The surface this antibody Fv covers on its target, a DUF7659 family protein from Pseudoalteromonas, is largely hydrophobic. It runs across two loops and the strands and helices beside them, with an acidic patch to one side.

Target sequence: MSLQNYLNTPMGILYSEMGAFFSFSSEQFNKKKVENTIYVSLGAGLLVPKCNVKSFIEEFDKIKDAAIKQDIEDNGIDAIILRELSNYECFYTGEIEDCVEALKCYSITETQIYTVFNFHRE

Starting heavy and light chains: VH: DVQLVESGGGLVQPGGSRKLSCAASGFTISDYRMHWVRQAPEMGLEWVAYINADDQFKYYGDTVKGRFTISRDNPKNTLFLQMTSLRSEDTAMYYCARIGLGGGRPTGAMDYWGQGTSVTVSS VL: NIMLTQSPSSLAVSAGERVTMSCKSTQSVYFLFILKNLLAWYQQKPGQSPKLLIYWASTRHSGVPDRFTGSGSGTDFTLTINSVQPEDLAVYYCHQGLLYHTFGGGTKLEIK

Computed backbone of the complex, before any changes:
């Protein structure tokens, strides 16, 4: 729900601009492929033209950073922490390690997460 | 109801060949990545192969690469595993499985499995 | 290939107890472009086909009871059964699905 909402549109544009697509079948591959193009699989069914792999990864990094910034601007740090604590069921398990790992890319510290966790316990 | 039914197993001599089938119902096989997974008697699960697209995007486990070929017949909604140069180590229950999607994104996980078909390679 | 090591290989517990089992991979199973670990857990009851429990390391598959929780990231993953029930007698497998797929060796759970 969260960061993915900020990624959906920019990633769609990136796929289109770089000729990248998810292909789960030969029918999808044949429909979306460009003739005389060598494709590389980046895993999980994602195909990218070989000549665009470096640019694709670089632009993805920029898109991810921009999405994180927008998420923070729209929602604020505490709301993001609470969201991910719920997503990883931290209030059920009593453990925050998955949330800490997920929020490293936001530069949100374990102390900040623990503060929100303890405030909302009970 | 999603269902996967494997067939074509049985007793085969070493060096022999066998073609397994997996009939799918309740979904269109060409919309999903499809897998073969095997389990030797009293052993764990071993991934065998999957098919994503045409010949360019078929993947095989190291133990079967060069001997097994995965394919499908989309009009018949059927997955196949052509096995050749069979060895005693290939004795196993062979399952076909479908990769699931989570909110339209790849899970990498097998959400439906068949009941399996048994292959025994013995002299 | 990415190898998965599960521990312990077997354990026996009483109904109602909390069970934790581990899956460690030799390389990260994180798929950057959807921000998910492609790590799954399966349950195989005696005489049955495997059934999916958890995907993306921590997402419960539809119909799986809340007592099953997955956690971890990168290379270290855990399946926890918060209050084991008699019907949970099974072998549990972890699995990674990046490009080439691998399964762990399994953890056999017995209920006293």
């Amino acid at each position: 729900m969260s960061l993915q909402n900020y990624l959906n549109t920019p990633m769609g544009i990136l796929y289109s601009e770089m000729g990248a697509f998810f292909s789960f079948s030969s029918e999808q591959f044949n429909k979306k492929k460009v003739e005389n193009t060598i494709y590389v699989s980046l895993g999980a069914g994602l195909l990218v033209p070989k000549c665009n792999v470096k640019s694709f990864i670089e632009e993805f990094d920029k898109i991810k950073d921009a999405a994180i910034k927008q998420d923070i601007e729209d929602n604020g740090i505490d709301a993001i922490i609470l969201r991910e604590l719920s997503n990883y069921e931290c209030f059920y398990t009593g453990e925050i390690e998955d949330c800490v790992e997920a929020l490293k890319c936001y530069s949100i510290t374990e102390t900040q997460i623990y503060t929100v966790f303890n405030f909302h316990r009970e | 109801d999603v269902q996967l039914v494997e067939s074509g197993g049985g007793l085969v001599q070493p060096g022999g060949s066998r073609k397994l089938s997996c009939a799918a119902s309740g979904f269109t096989i060409s919309d999903y990545r499809m897998h073969w997974v095997r389990q030797a008697p009293e052993m764990g699960l071993e991934w065998v192969a999957y098919i994503n697209a045409d010949d360019q995007f078929k993947y095989y486990g190291d133990t079967v690469k060069g001997r097994f070929t995965i394919s499908r017949d989309n009009p018949k909604n059927t997955l196949f595993l052509q096995m050749t140069s069979l060895r005693s180590e290939d004795t196993a229950m062979y399952y076909c499985a479908r990769i699931g999607l989570g909110g339209g994104r790849p899970t990498g996980a097998m959400d439906y499995w068949g009941q399996g078909t048994s292959v025994t390679v013995s002299s | 290939n990415i190898m998965l090591t599960q521990s312990p290989s077997s354990l026996a517990v009483s109904a109602g107890e909390r069970v934790t089992m581990s899956c460690k991979s030799t390389q990260s199973v994180y798929f950057l472009f959807i921000l998910k670990n492609l790590l799954a857990w399966y349950q195989q009851k005696p005489g049955q086909s495997p059934k999916l429990l958890i995907y993306w390391a921590s997402t419960r598959h539809s119909g799986v009871p809340d007592r099953f929780t997955g956690s971890g990231s990168g290379t270290d993953f855990t399946l926890t059964i918060n209050s084991v029930q008699p019907e949970d007698l099974a072998v549990y497998y972890c699995h990674q699905g990046l490009l080439y797929h691998t399964f762990g060796g399994g953890t056999k759970l017995e209920i006293k």

Numbering is sequential along each chain. The heavy chain lies over target F24, F29 and L47, while light CDR-L1 reaches target L42, L46, F56 and F60. All structures and effects on binding here come from computation, not experiment. Each candidate is built on and compared with the parent sequence, the best design up to that point.

## Heavy F57Y

Heavy F57, in CDR-H2, rests against target F29 and L47. Once F57Y is made, the binder is predicted to grip the target far more loosely than the parent sequence does. The candidate has no reliable pose. The added hydroxyl may be hard to accommodate among these nonpolar side chains.

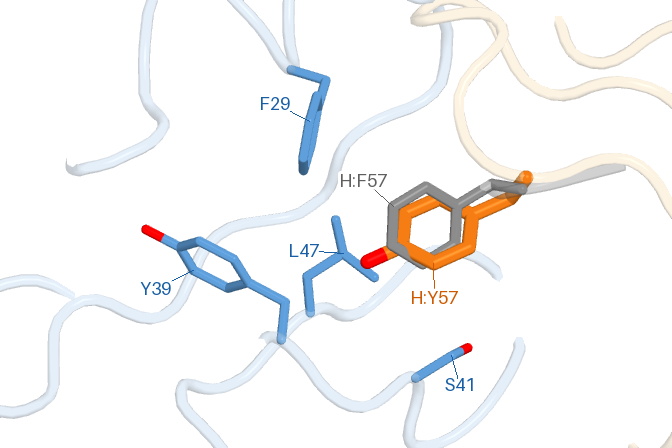
Heavy F57Y laid onto the parent's pose near target F29, Y39, S41 and L47, with the old side chain gray, the new one orange and target residues blue. Only one of the repeated predictions is pictured each time, with dashes for its possible hydrogen bonds; some don't hold up in repeat predictions, and the text doesn't count them.

## Light R60K

Light R60, in CDR-L2, forms a salt bridge with target E89. R60K appears unfavorable to predicted binding. Lysine finds no steady partner, and light-chain contacts with target K64, Y92 and E95 also go. Charge alone seems insufficient, perhaps because the bridge needs arginine's reach and broad guanidinium group.

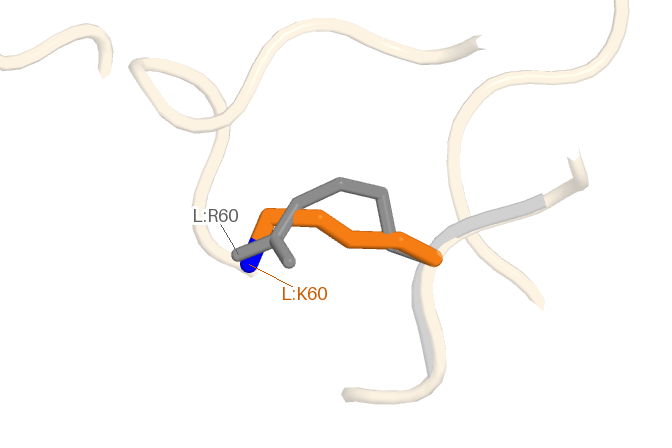
Light R60K, with the parent laid onto the candidate's pose and no target residue near enough to draw.

## Heavy N52R

Heavy N52, in CDR-H2, hydrogen-bonds to the backbone of target S23 and touches target F24. The N52R mutant is expected to bind far less avidly than the parent sequence. Its placement is uncertain, and a long, charged side chain probably fits poorly against these loops.

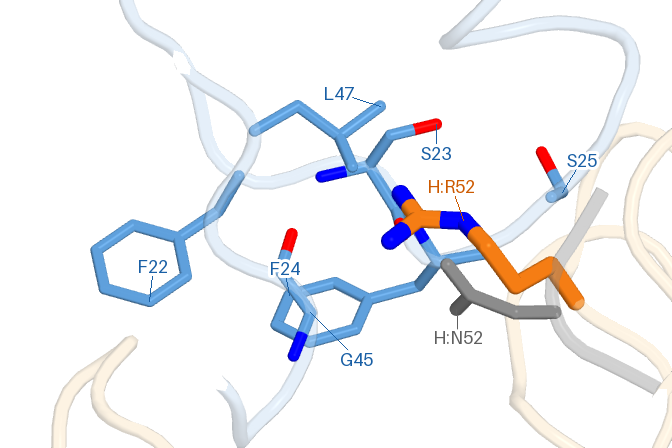
Heavy N52R laid onto the parent's pose near target F22, S23, F24, S25, G45 and L47.

## Heavy N52F and light L32P

This candidate pairs N52F, at the heavy position meeting target S23 and F24, with L32P in CDR-L1, where light L32 touches target F60. Once both edits are made, the modelled grip is tighter than that of the parent sequence, and both are carried forward.

Heavy F52 gives up the hydrogen bond and lies against target S23, while light P32 keeps the contact with target F60. The ring may bury more surface and the proline may stiffen its loop, but their contributions cannot be separated.

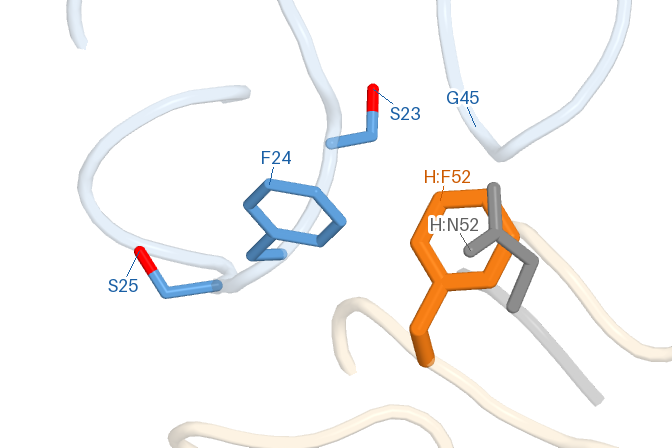
Heavy N52F beside target S23, F24, S25 and G45.

## Heavy I29V and F52R

Heavy I29, in CDR-H1, has no steady target contact, and heavy F52 touches target S23. Together, I29V and F52R seem strongly unfavorable to predicted binding. No dependable pose emerges. Arginine is the likelier cause, since it had the same effect alone at this position.

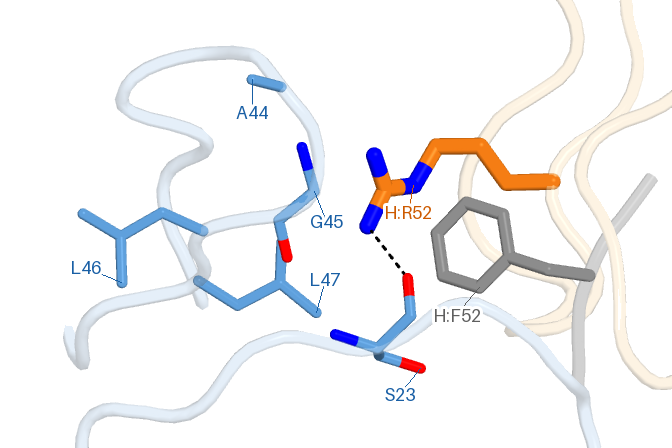
Heavy F52R near target S23, A44, G45, L46 and L47.

## Heavy Q56I and light L38Y

Heavy Q56, in CDR-H2, lies against target F29, and light L38, in CDR-L1, grazes target A44. The mutant with Q56I and L38Y should, by prediction, bind far less avidly than the parent sequence.

Heavy I56 leaves the target. Light Y38 settles on target A44, but heavy P106 loses target F22 and A44, and heavy L101 loses target F24. The tyrosine may crowd out CDR-H3, though neither edit is tried alone.

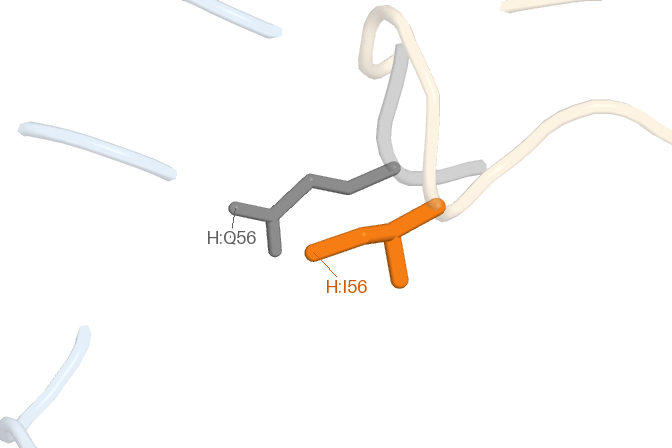
Heavy Q56I, with the parent laid onto the candidate's pose and no target residue within drawing range.

## Heavy F57G and light R60S

Heavy F57 covers target F29 and L47, and light R60 pairs with target E89. Once F57G and R60S are made, the binder is expected to hold the target more loosely than the parent sequence does.

Neither small residue keeps a steady contact. Heavy F52 picks up target F29 and heavy D55 forms a salt bridge with target K33, which may cushion the loss. Either edit could account for the decline.

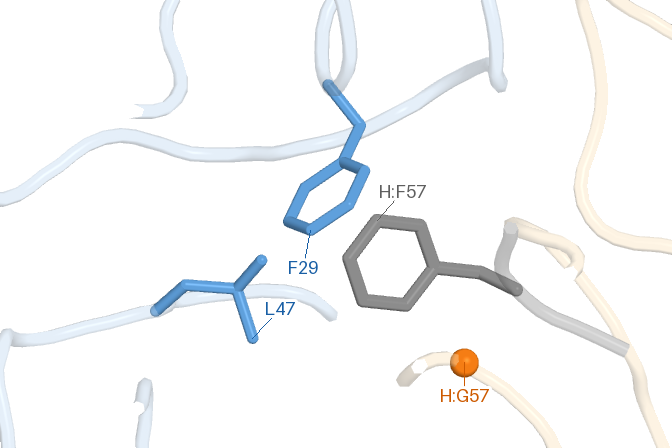
Heavy F57G beside target F29 and L47.

## Heavy P106I

Heavy P106, in CDR-H3, sits against target F22, F24 and A44. Placed in the parent sequence, P106I appears highly unfavorable to computed binding. Isoleucine keeps target F24 and A44 but loses F22, and heavy F52 leaves target S23. Proline's compact ring and restricted backbone probably shape the loop for this spot.

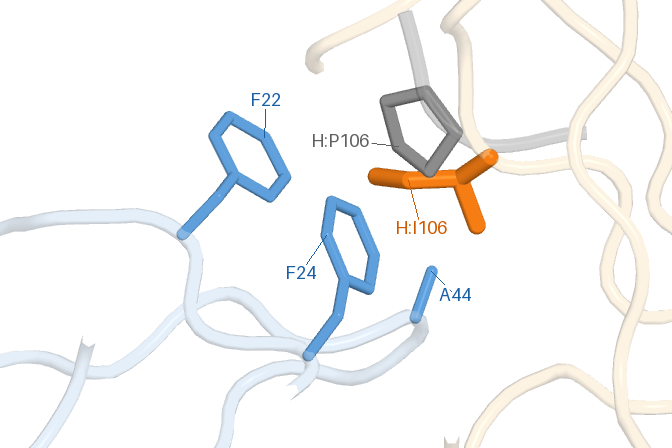
Heavy P106I with target F22, F24 and A44.

## Heavy L101I

Heavy L101, also in CDR-H3, touches target F24. The L101I mutant is predicted to bind more avidly than the parent sequence, and the edit is carried forward.

Isoleucine retains that contact. Elsewhere, heavy S30 gains backbone hydrogen bonding with target S26 and heavy D31 meets target S25, although contacts from heavy F57 to target F29 and light T69 to target Y92 lapse. Branching nearer the backbone may reseat the heavy chain slightly.

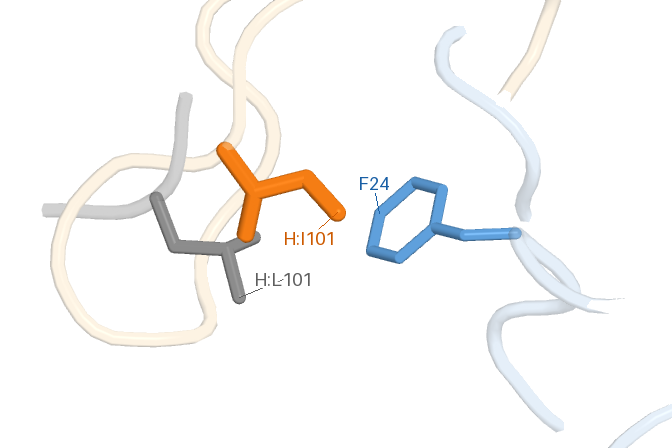
Heavy L101I against target F24.

## Heavy A53Y and light F33M

Heavy A53, in CDR-H2, touches target F29, while light F33, in CDR-L1, nestles among target L42, L46, F56 and F60. Once A53Y and F33M are made, the predicted grip is much looser than that of the parent sequence.

Heavy Y53 spreads onto target S26, where heavy S30 and D54 each lose a hydrogen bond. Light M33 no longer reaches target L42. Crowding by tyrosine and poorer filling by methionine are both plausible, and this candidate cannot distinguish them.

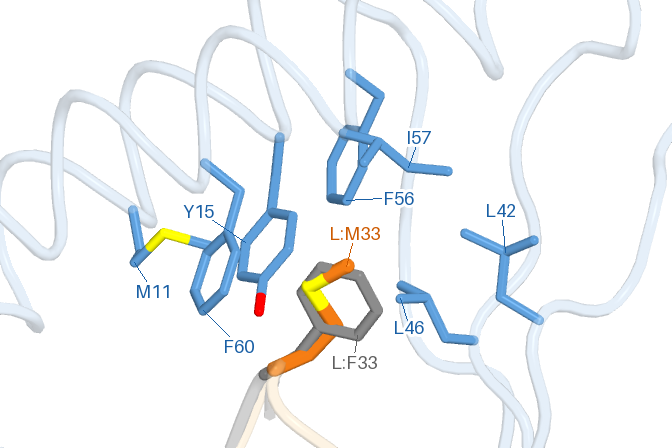
Light F33M among target M11, Y15, L42, L46, F56, I57 and F60.

## Light S58Q

Light S58, in CDR-L2, only brushes target Y88. S58Q seems inconsequential for predicted binding and is not kept. Glutamine makes fuller contact with target Y88, but any gain may be offset by restraining a flexible side chain.

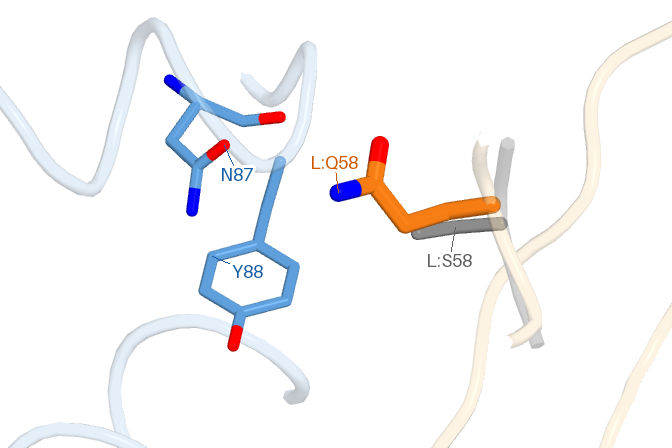
Light S58Q near target N87 and Y88.

## Heavy D54L

In the parent sequence, heavy D54 of CDR-H2 lies against target S26, F29 and N30, hydrogen-bonding with S26 and N30. The D54L mutant is expected to bind less avidly. Leucine merely skims target S26, and heavy S30 loses a hydrogen bond there too. This end of the target helix appears to prefer a polar partner.

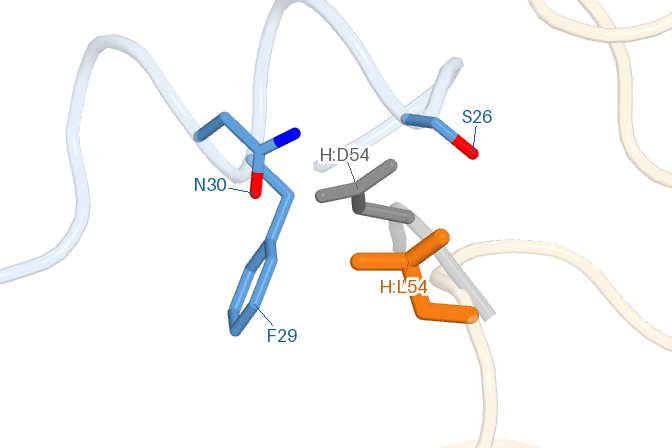
Heavy D54L beside target S26, F29 and N30.

## Light P32L and S58N

Light P32 touches target F60, and light S58 grazes target Y88. Once P32L and S58N are made, the modelled grip is looser than that of the parent sequence. Light L32 still meets target F60, and light N58 just reaches target N87, so the contacts explain little. The result fits a benefit from proline without isolating it.

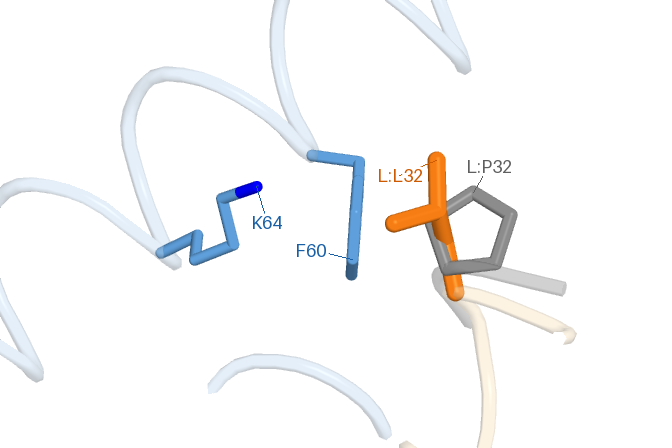
Light P32L near target F60 and K64.

## Light L99T

Light L99, in CDR-L3, lightly touches target S41 and G43. L99T appears unfavorable to computed binding. Threonine makes no steady contact, heavy F52 loses target G45, and heavy D31 leaves target S25 and approaches the like-charged target E27. Leucine's bulk may help position the neighboring heavy chain.

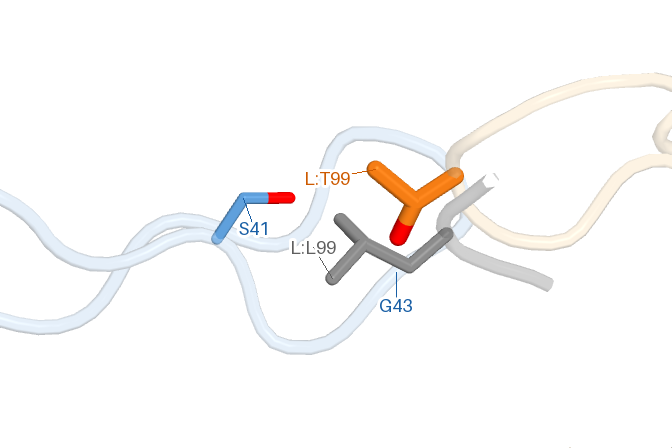
Light L99T near target S41 and G43.

## Heavy R105E

Heavy R105, in CDR-H3, hydrogen-bonds to target Q4. The R105E mutant is predicted to bind about as well as the parent sequence, which stays unchanged. Glutamate also bonds to target Q4, probably because a glutamine amide can both donate and accept hydrogen bonds.

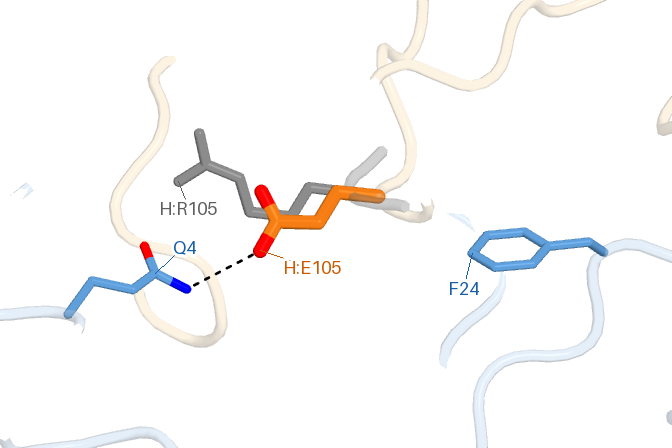
Heavy R105E with target Q4 and F24.

## Light I34Y

Light I34, in CDR-L1, makes glancing contact with target Q4 and F22. Once I34Y is made, the binder is expected to grip far more loosely than the parent sequence does. The pose becomes uncertain, so the cause is unclear, but there may be no room for a large ring beside target F22.

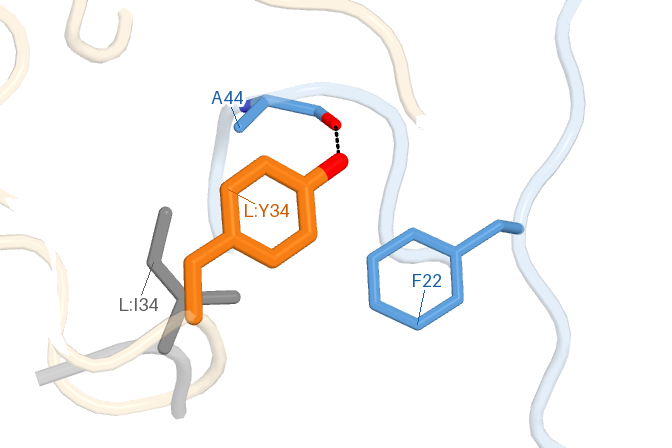
Light I34Y near target F22 and A44.

## What the target favors

The best design carries heavy N52F, heavy L101I and light L32P. It is predicted to bind far better than the starting design, with moderate confidence in the modelled interface.

Final sequences: VH: DVQLVESGGGLVQPGGSRKLSCAASGFTISDYRMHWVRQAPEMGLEWVAYIFADDQFKYYGDTVKGRFTISRDNPKNTLFLQMTSLRSEDTAMYYCARIGIGGGRPTGAMDYWGQGTSVTVSS VL: NIMLTQSPSSLAVSAGERVTMSCKSTQSVYFPFILKNLLAWYQQKPGQSPKLLIYWASTRHSGVPDRFTGSGSGTDFTLTINSVQPEDLAVYYCHQGLLYHTFGGGTKLEIK

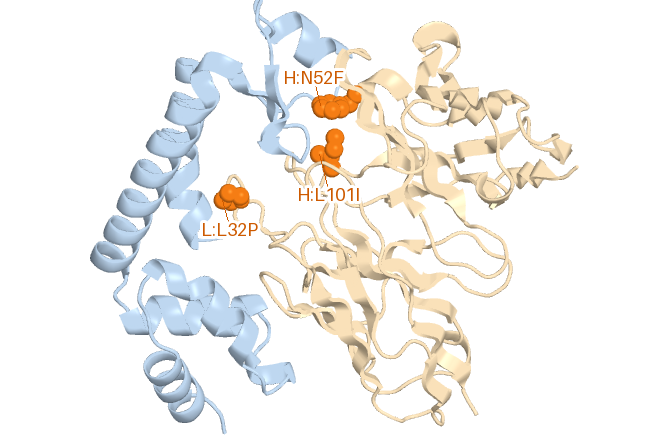
The final complex, with the target pale blue, the binder pale orange and side chains that differ from the start as orange spheres.

The predictions favor closely fitted nonpolar side chains at the center: proline at heavy 106 against target F22, F24 and A44, isoleucine at heavy 101 on target F24, and phenylalanine at heavy 57 on target Y39 and L47. Heavy F52, over target S23, G45 and L47, and light P32, on target F60, are supported as a pair. Light F33 occupies the cluster of target L42, L46, F56 and F60, and leucine is preferred to threonine at light 99.

Around this center, the predictions favor aspartate at heavy 54 for target S26 and N30, and arginine at light 60 for target E89. Heavy 105 accepts either charge, and light 58 takes serine or glutamine. They disfavor arginine at heavy 52 and tyrosine at heavy 57 or light 34. Tyrosine at heavy 53 or light 38 is also suspect, though each appears only alongside another edit.